Client: What surface of the target does this binder cover? The target is an acyl-CoA thioesterase from Microbacteriaceae, and the design is a 63-residue minibinder.

Target: MTRTQSNSTQSPGTQSTGTQKARTPESEPAASNRSMMQHDRASAALGMVVLRDDPGHAVVSMLVRDDMTNGFQITHGGLVFALADTAFAIACNEDASVTVAAGADITFLAPTHAGQTLTATAVRRVRSGRTGLYDVSVVDDNGVAIAEFRGRSFSTNRAHPARA

Starting binder: MVKFEIVSDDEEVKKLFLPYKKALERFFEENPDVEGGKEVVTQNGDRYLVVLKDGKLKITKLN

Folding the sequences together gives this model.
């Protein structure tokens, strides 16, 4: 199921000037990603903070709360996946077309614990036609590699709902 | 190595972002093209302007 990708938005925190990647007429409708993020209840429930929201480049951080650990006091792997998936979803929704996950892989490299802040950085590796490939690296607040994630995206014919 | 003090006119904003201090320092180190004002968004859609200047990251709630 790919709805988490479709529900992630480009952060309003991306108010940089100059770079106009999302400003071509056909690739810049808009605010669709931001509207979808406003309705992303999963990322909201997990307390994620979007630090960068550019086409093909997203950075998202999450404080690991006490209620995010498993019975071994280690961050639940599914929540590390959710963080990476959110960054992937933001990065891959680069234009007006709704872009969804076609698949994803994660490799967990180190455990984390409550009180740590995890940061996921998603970058586009390639887009070819309707398919894209994105890598996400997750690190803790000391830069320790926590997980590596690769997402495969598919761009549909649908426009983002907030503007359609 | 980017280091800063988090500052805000609103103590609740400062408290919200203090756990993110190291992550934000790493972010600015790894994203040097992001200078001056940067808008960030929290989970409930609140928006904040973060400005790094003179060793201080000033965070101001926008809404």
């Amino acid at each position: 199921m790919t709805r988490t990708q479709s529900n992630s938005t480009q952060s309003p925190g991306t108010q940089s000037t100059g770079t106009q990647k999302a400003r071509t007429p056909e690739s810049e409708p808009a605010a669709s990603n931001r509207s979808m993020m406003q309705h992303d209840r999963a990322s909201a429930a997990l307390g994620m903070v979007v630090l960068r929201d550019d086409p093909g480049h997203a950075v998202v951080s999450m404080l690991v709360r006490d209620d995010m650990t498993n019975g071994f006091q280690i961050t639940h792997g599914g929540l590390v996946f959710a963080l990476a998936d959110t960054a992937f979803a933001i990065a891959c929704n680069e234009d007006a077309s709704v872009t969804v996950a076609a698949g994803a892989d994660i490799t967990f490299l180190a455990p984390t614990h409550a009180g740590q802040t995890l940061t996921a950085t998603a970058v586009r590796r390639v887009r070819s036609g309707r398919t894209g490939l994105y890598d996400v690296s997750v690190v803790d607040d000391n830069g320790v590699a926590i997980a590596e994630f690769r997402g495969r995206s598919f761009s549909t014919n649908r426009a983002h709902p907030a503007r359609a | 190595m980017v280091k800063f003090e988090i500052v805000s006119d609103d103590e609740e904003v400062k408290k919200l972002f203090l756990p993110y201090k190291k992550a934000l320092e790493r972010f600015f180190e790894e994203n040097p093209d992001v200078e001056g004002g940067k808008e960030v968004v929290t989970q409930n859609g609140d928006r904040y302007l973060v400005v790094l200047k003179d060793g201080k990251l000033k965070i101001t709630k926008l809404n």

Consultant: It covers several strands and their neighbouring loops, where valines and leucines lie among polar and charged residues. Every structure and binding outcome here is a prediction from a modelled interface, and none is measured.

Client: The first step puts valine in place of binder Arg26, which hydrogen-bonds to the backbone of target Asn142, and methionine in place of Val40, which rests on target Val49 and Leu51. Is predicted binding diminished?

Consultant: Yes, greatly, so the starting design remains the baseline. The variant has no reliable placement on the target. A lost hydrogen bond or crowding by methionine could be responsible.

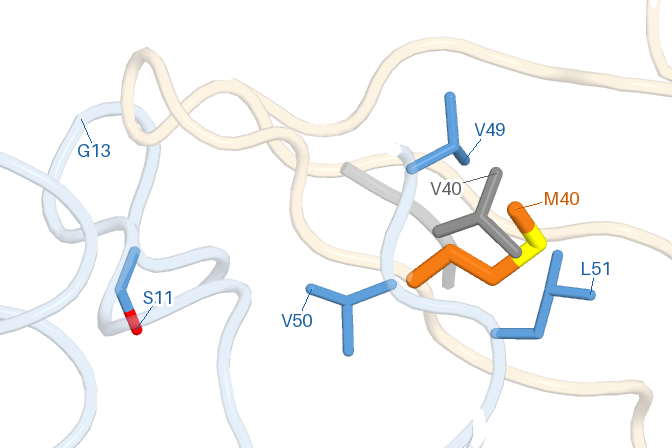
Methionine in place of binder Val40 near target Val49 and Leu51, with the old side chain gray, the new one orange and target residues blue. Here and below, any dashes link polar atoms that lie close in one sampled model; some don't hold up in repeat predictions, and the text doesn't count them.

Client: Next comes histidine in place of binder Tyr20, arginine in place of Lys22, serine in place of Val41 and alanine in place of Gln43. On the target, the tyrosine covers Val49, Ser61, Met62, Leu63 and Thr117 and bonds to the Gly47 and Leu63 backbones. The lysine meets target Asp141 and Asn142, the valine pairs backbones with Val50, and the glutamine does so with Met48 while touching Ala44 and Gly47. Is the target held more firmly?

Consultant: Yes, more firmly in the prediction, and this becomes the baseline. The binder shifts, drawing its Phe27 off the target. His20 hydrogen-bonds to target Ser61 and touches Val49 and Met62, while Ala43 nestles against target Ser43, Ala44 and Met48. Arg22 touches target Asp141, and both backbone pairings survive. The smaller side chains may seat better, but no single swap can take the credit.

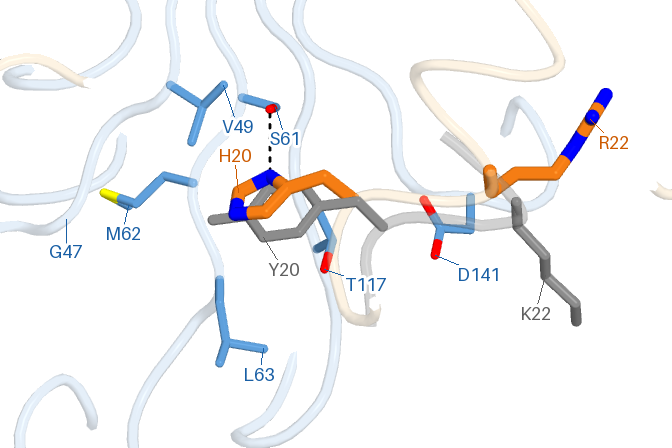
Histidine and arginine in place of binder Tyr20 and Lys22, with target Val49, Ser61, Met62 and Asp141.

Client: Take asparagine in place of that His20, serine in place of Lys38, aspartate in place of Val40 and valine in place of Ser41. The lysine grazes target Leu51 and Arg52, the valine rests on Leu51, and the serine pairs with Val50. What is the expected effect?

Consultant: Binding is expected to diminish sharply, and the baseline stands. Asn20 keeps the bond to target Ser61 but loses Met62, and binder Thr42 takes over the pairing with target Val50, suggesting a slipped strand. Asp40 hardly reaches target Leu51, probably a poor neighbour for a charge.

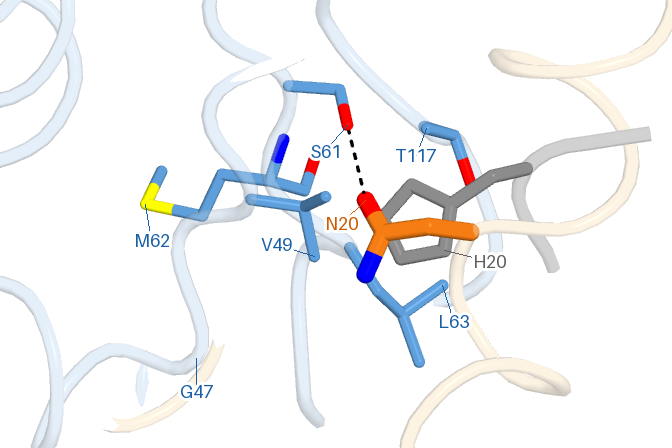
Asparagine in place of binder His20, with target Val49, Ser61 and Met62.

Client: Binder Phe27 now only brushes target Arg52, and binder Asn44 skims target Gln38 and Ala44. Do leucine in place of Phe27 and serine in place of Asn44 outperform the baseline?

Consultant: They are predicted to, and both carry forward. Leu27 settles on target Leu51, while Ser44 stays marginal beside target Ala44. The new hydrophobic contact is the likelier cause, though the swaps come together.

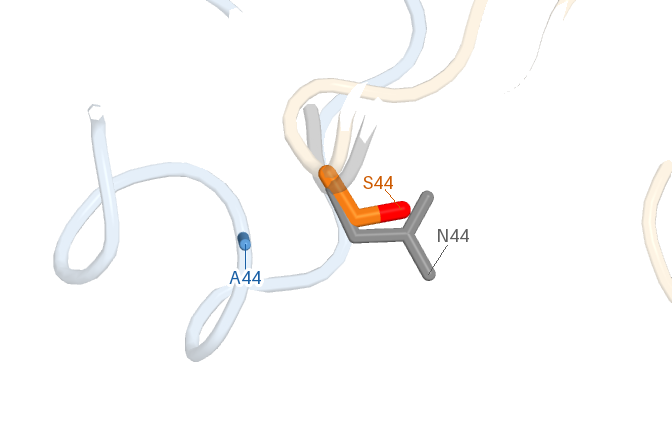
Serine in place of binder Asn44, beside target Ala44.

Client: Tell me whether phenylalanine in place of binder Val34, a loop residue with no lasting target contact, affects binding.

Consultant: It seems to: predicted binding improves, and the swap is kept. Phe34 lightly touches target Arg52, and binder Lys38 no longer holds its positive charge close to that arginine. Reduced repulsion may be the benefit.

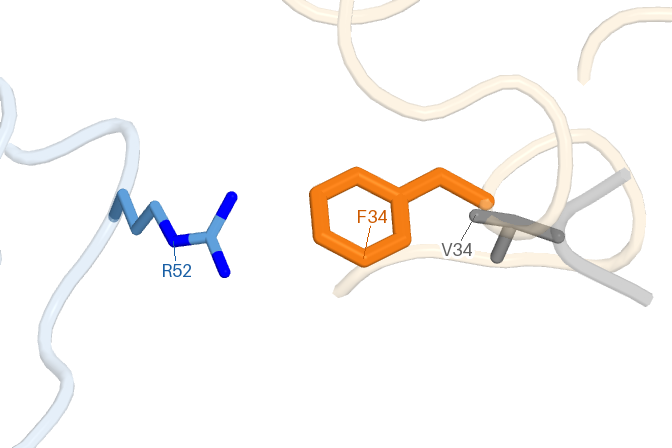
Phenylalanine in place of binder Val34 near target Arg52, with the old binder laid onto the new pose.

Client: Suppose the binder gets aspartate in place of Phe17, glycine in place of Ala23, glutamate in place of Ala43 and leucine in place of Arg47. Phe17 grazes target Val49, and Ala23 grazes target Leu51, Ser61, Thr119 and Asp141. Ala43 sits against target Ser43, Ala44 and Met48, while Arg47 has no regular partner. What would happen?

Consultant: Predicted binding would weaken greatly, so none is kept. No dependable pose emerges to explain it. Glycine may loosen its helix, and the new charges may suit their surroundings poorly.

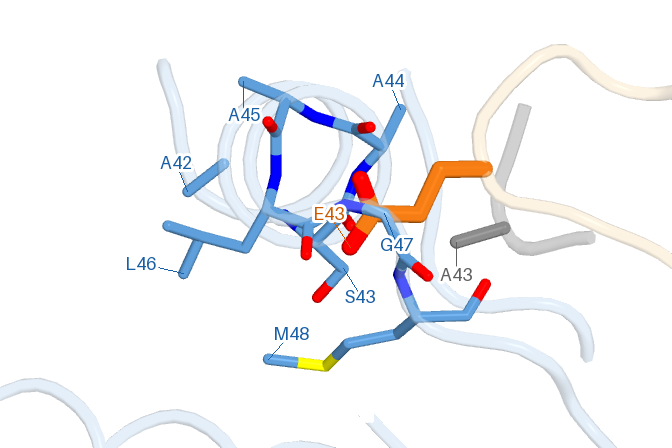
Glutamate in place of binder Ala43 near target Ser43, Ala44 and Met48, with the variant laid onto the earlier pose.

Client: With only glutamate in place of binder Ala43, at that same patch, is binding diminished?

Consultant: Yes, computed binding is diminished, and alanine stays. Glu43 keeps the backbone bond to target Met48 and touches Ser43, Ala44 and Val50. Its carboxylate may be costly to hold against this partly nonpolar surface, near target Asp40.

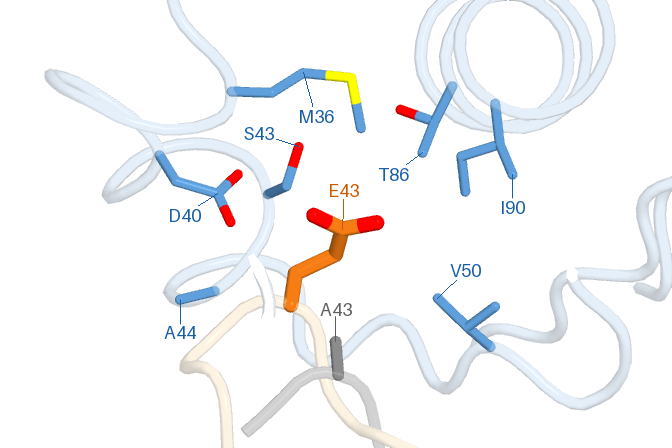
Glutamate in place of binder Ala43, with target Asp40, Ser43, Ala44 and Val50.

Client: Binder Arg22 leans on target Asp141, and binder Lys38 skims target Leu51 and Arg52. Do lysine in place of Arg22 and glutamine in place of Lys38 hold the target more firmly?

Consultant: No, about as firmly by prediction, so the baseline is unchanged. In a shifted pose, Lys22 still meets target Asp141, Gln38 hydrogen-bonds to the backbone of target Leu51, and Phe34 closes on target Arg52. Both replacements are long and polar, which may make them adequate substitutes.

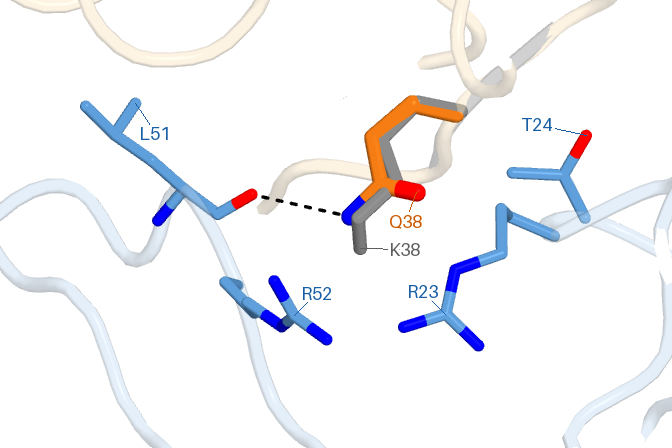
Glutamine in place of binder Lys38 near target Leu51 and Arg52, with the old binder laid onto the new pose.

Client: What should I expect from lysine in place of Arg22 again, now with alanine in place of binder Leu27, which rests on target Leu51?

Consultant: Binding is expected to fall steeply, and neither is kept. The binder shifts, with Lys22 still on target Asp141 but Ala27 out of contact. Since lysine is tolerated in the previous step, losing the leucine's packing is the probable cause.

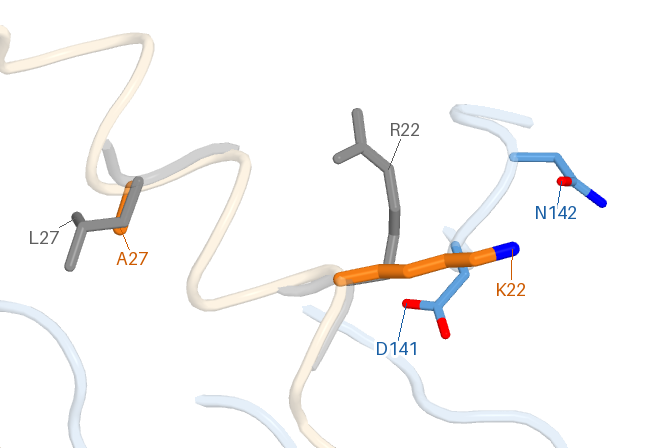
Lysine and alanine in place of binder Arg22 and Leu27, with target Asp141 and Asn142 and the old binder laid onto the new pose.

Client: Now take lysine in place of Arg22 and phenylalanine in place of Leu27, plus glutamate in place of Lys15 and asparagine in place of Glu29, two binder helix residues off the interface. Does this outperform the baseline?

Consultant: No, it is predicted to underperform and is dropped. Phe27 lies against target Arg52 instead of Leu51. As the pose moves, binder Leu24 also leaves target Leu51, and binder Arg26 loses a bond to target Thr119. The ring may fit this spot less well than leucine.

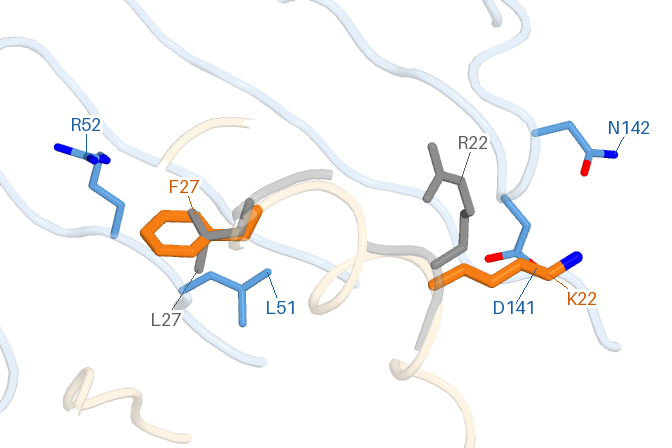
Phenylalanine and lysine in place of binder Leu27 and Arg22, with target Leu51, Arg52 and Asp141.

Client: Consider tyrosine in place of binder His20, serine in place of Glu39, phenylalanine in place of Ala43 and glutamine in place of Ser44. His20 bonds to target Ser61, Glu39 has no stable contact, and Ala43 presses on target Ala44, which Ser44 just reaches. Tell me whether binding changes.

Consultant: It seems to: modelled binding weakens, so the baseline holds. Tyr20 regains its bonds to the target backbone, Phe43 spreads to target Met37, Asp40, Val50 and Thr86, and Gln44 bonds to target Ala44. Yet the binder shifts, again parting Leu24 from target Leu51 and Arg26 from target Thr119. The added bulk may gain local contacts at the expense of overall fit.

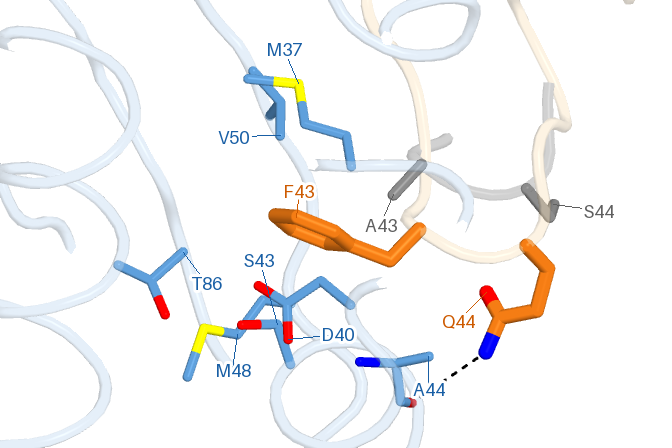
Phenylalanine and glutamine in place of binder Ala43 and Ser44, with target Met37, Asp40, Ala44 and Val50.

Client: Suppose there is isoleucine in place of binder Val2, leucine in place of Ile6, asparagine in place of Glu29 and lysine in place of Val51. None of these consistently touches the target. What would happen?

Consultant: Binding is predicted to improve, and all four join the baseline. The new residues also stay off the target. Binder Phe17 now rests on target Val49, while Arg26 loses its bond to target Thr119. The contacts don't clearly explain the gain.

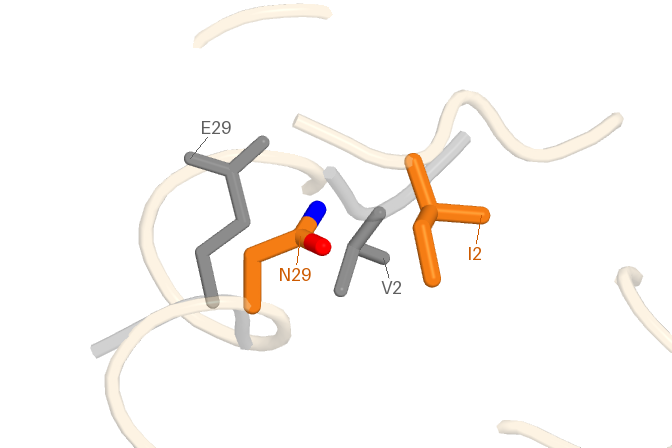
Isoleucine and asparagine in place of binder Val2 and Glu29, with the old binder laid onto the new pose and no target residue near enough to draw.

Client: Is binding diminished with asparagine in place of binder Arg22, which lies against target Asp141?

Consultant: No, it is predicted to be about the same, and arginine stays. Asn22 touches the same aspartate, so a positive charge appears unnecessary here.

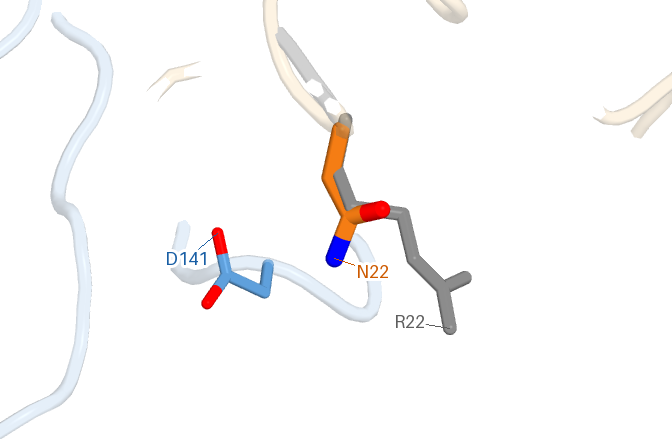
Asparagine in place of binder Arg22, beside target Asp141.

Client: What about glutamine in place of binder Glu39, now grazing target Leu51, with lysine in place of Ala43, still against target Ser43, Ala44 and Met48? Is the target bound more firmly?

Consultant: No, less firmly in the model, so both are dropped. Lys43 adds a salt bridge to target Asp40, and Gln39 makes only glancing contacts. The binder shifts, and its Arg26 loses a bond to the backbone of target Asp140. Even an attractive charge may not make up for extra length at binder position 43.

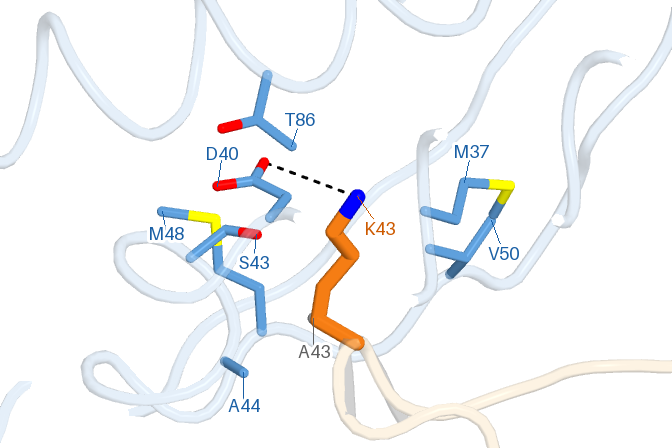
Lysine in place of binder Ala43, with target Asp40, Ser43, Ala44 and Met48.

Client: Briefly, what is the expected effect of arginine in place of binder Leu27, the partner of target Leu51?

Consultant: It is expected to diminish binding greatly, so leucine stays. Arg27 touches target Leu51 and bonds to its backbone, but brings a positive charge against target Arg52. Binder Asn31 loses its bond to that arginine, and binder Arg26 trades target Asp140 for Thr119 and a salt bridge with Asp141. Repulsion from target Arg52 plausibly outweighs the gains.

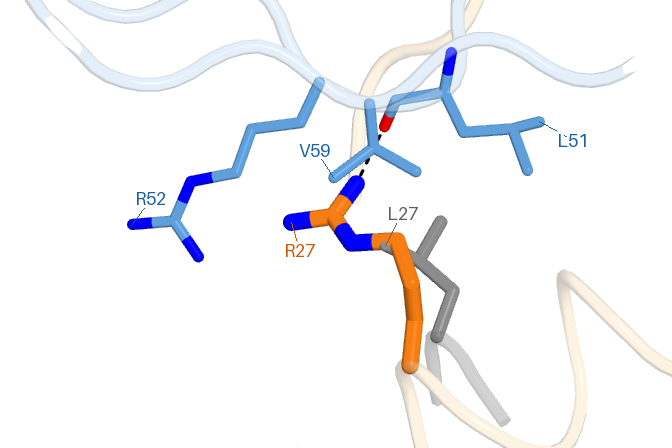
Arginine in place of binder Leu27, with target Leu51, Arg52 and Val59.

Client: Binder Lys38 lightly touches target Leu51, Arg52 and Asp54. Does methionine in place of Lys38 outperform the baseline?

Consultant: No, it is predicted to underperform by a wide margin, and lysine stays. Met38 skims target Leu51 and Arg52 but misses Asp54. The bonds from binder Asn31 to target Arg52 and binder Arg26 to target Asp140 disappear, though Arg26 gains target Thr119. Since glutamine is tolerated here, a polar tip may matter more than charge, but such faint contacts hardly explain so large a loss.

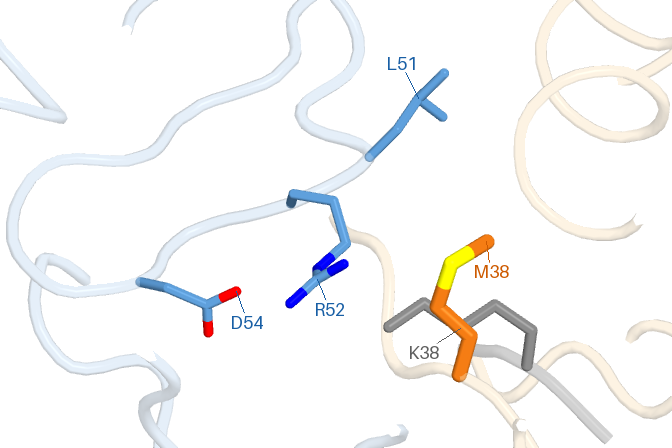
Methionine in place of binder Lys38, with target Leu51, Arg52 and Asp54.

Client: Which design comes out best, and what does this target want?

Consultant: The best is the baseline that gains Ile2, Leu6, Asn29 and Lys51 on top of His20, Arg22, Leu27, Phe34, Ser41, Ala43 and Ser44. It is predicted to bind far better than the start, with a confidently modelled interface.

Final binder: MIKFELVSDDEEVKKLFLPHKRALERLFNENPDFEGGKEVSTASGDRYLVKLKDGKLKITKLN

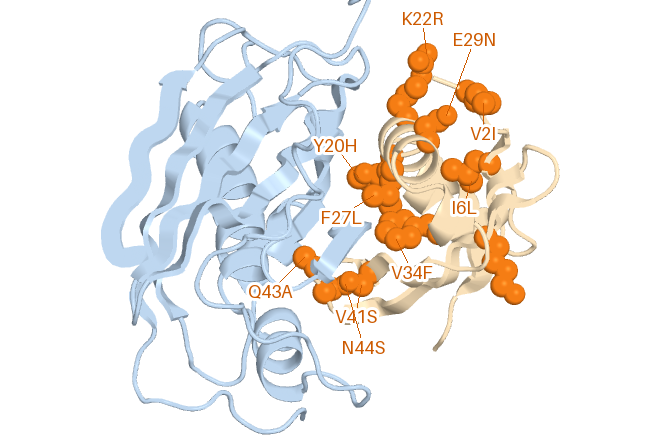
The whole final complex, with the target pale blue, the binder pale orange and side chains that differ from the start as orange spheres.

Consultant: The predictions favor hydrophobic cover for the target's strands: binder Leu24, Leu27 and Val40 on target Leu51, Phe17 on target Val49, and Pro19 on target Leu63. Hydrogen bonds surround that cover, from the backbones of binder Ser41 and Ala43 to target Val50 and Met48, from His20 to target Ser61, from Asn31 to target Arg52, and from Arg26 to the backbone of target Asp140 and Asp141.

On the binder, they favor leucine at 27, a small side chain at 43 and a long polar one at 38, while 22 accepts several polar residues. Histidine at 20 and valine at 40 are supported only by grouped swaps. They disfavor a tiny, aromatic or positive residue at 27, bulk or charge at 43, and methionine at 38. Added contacts are no guarantee of better predicted binding when existing ones are lost.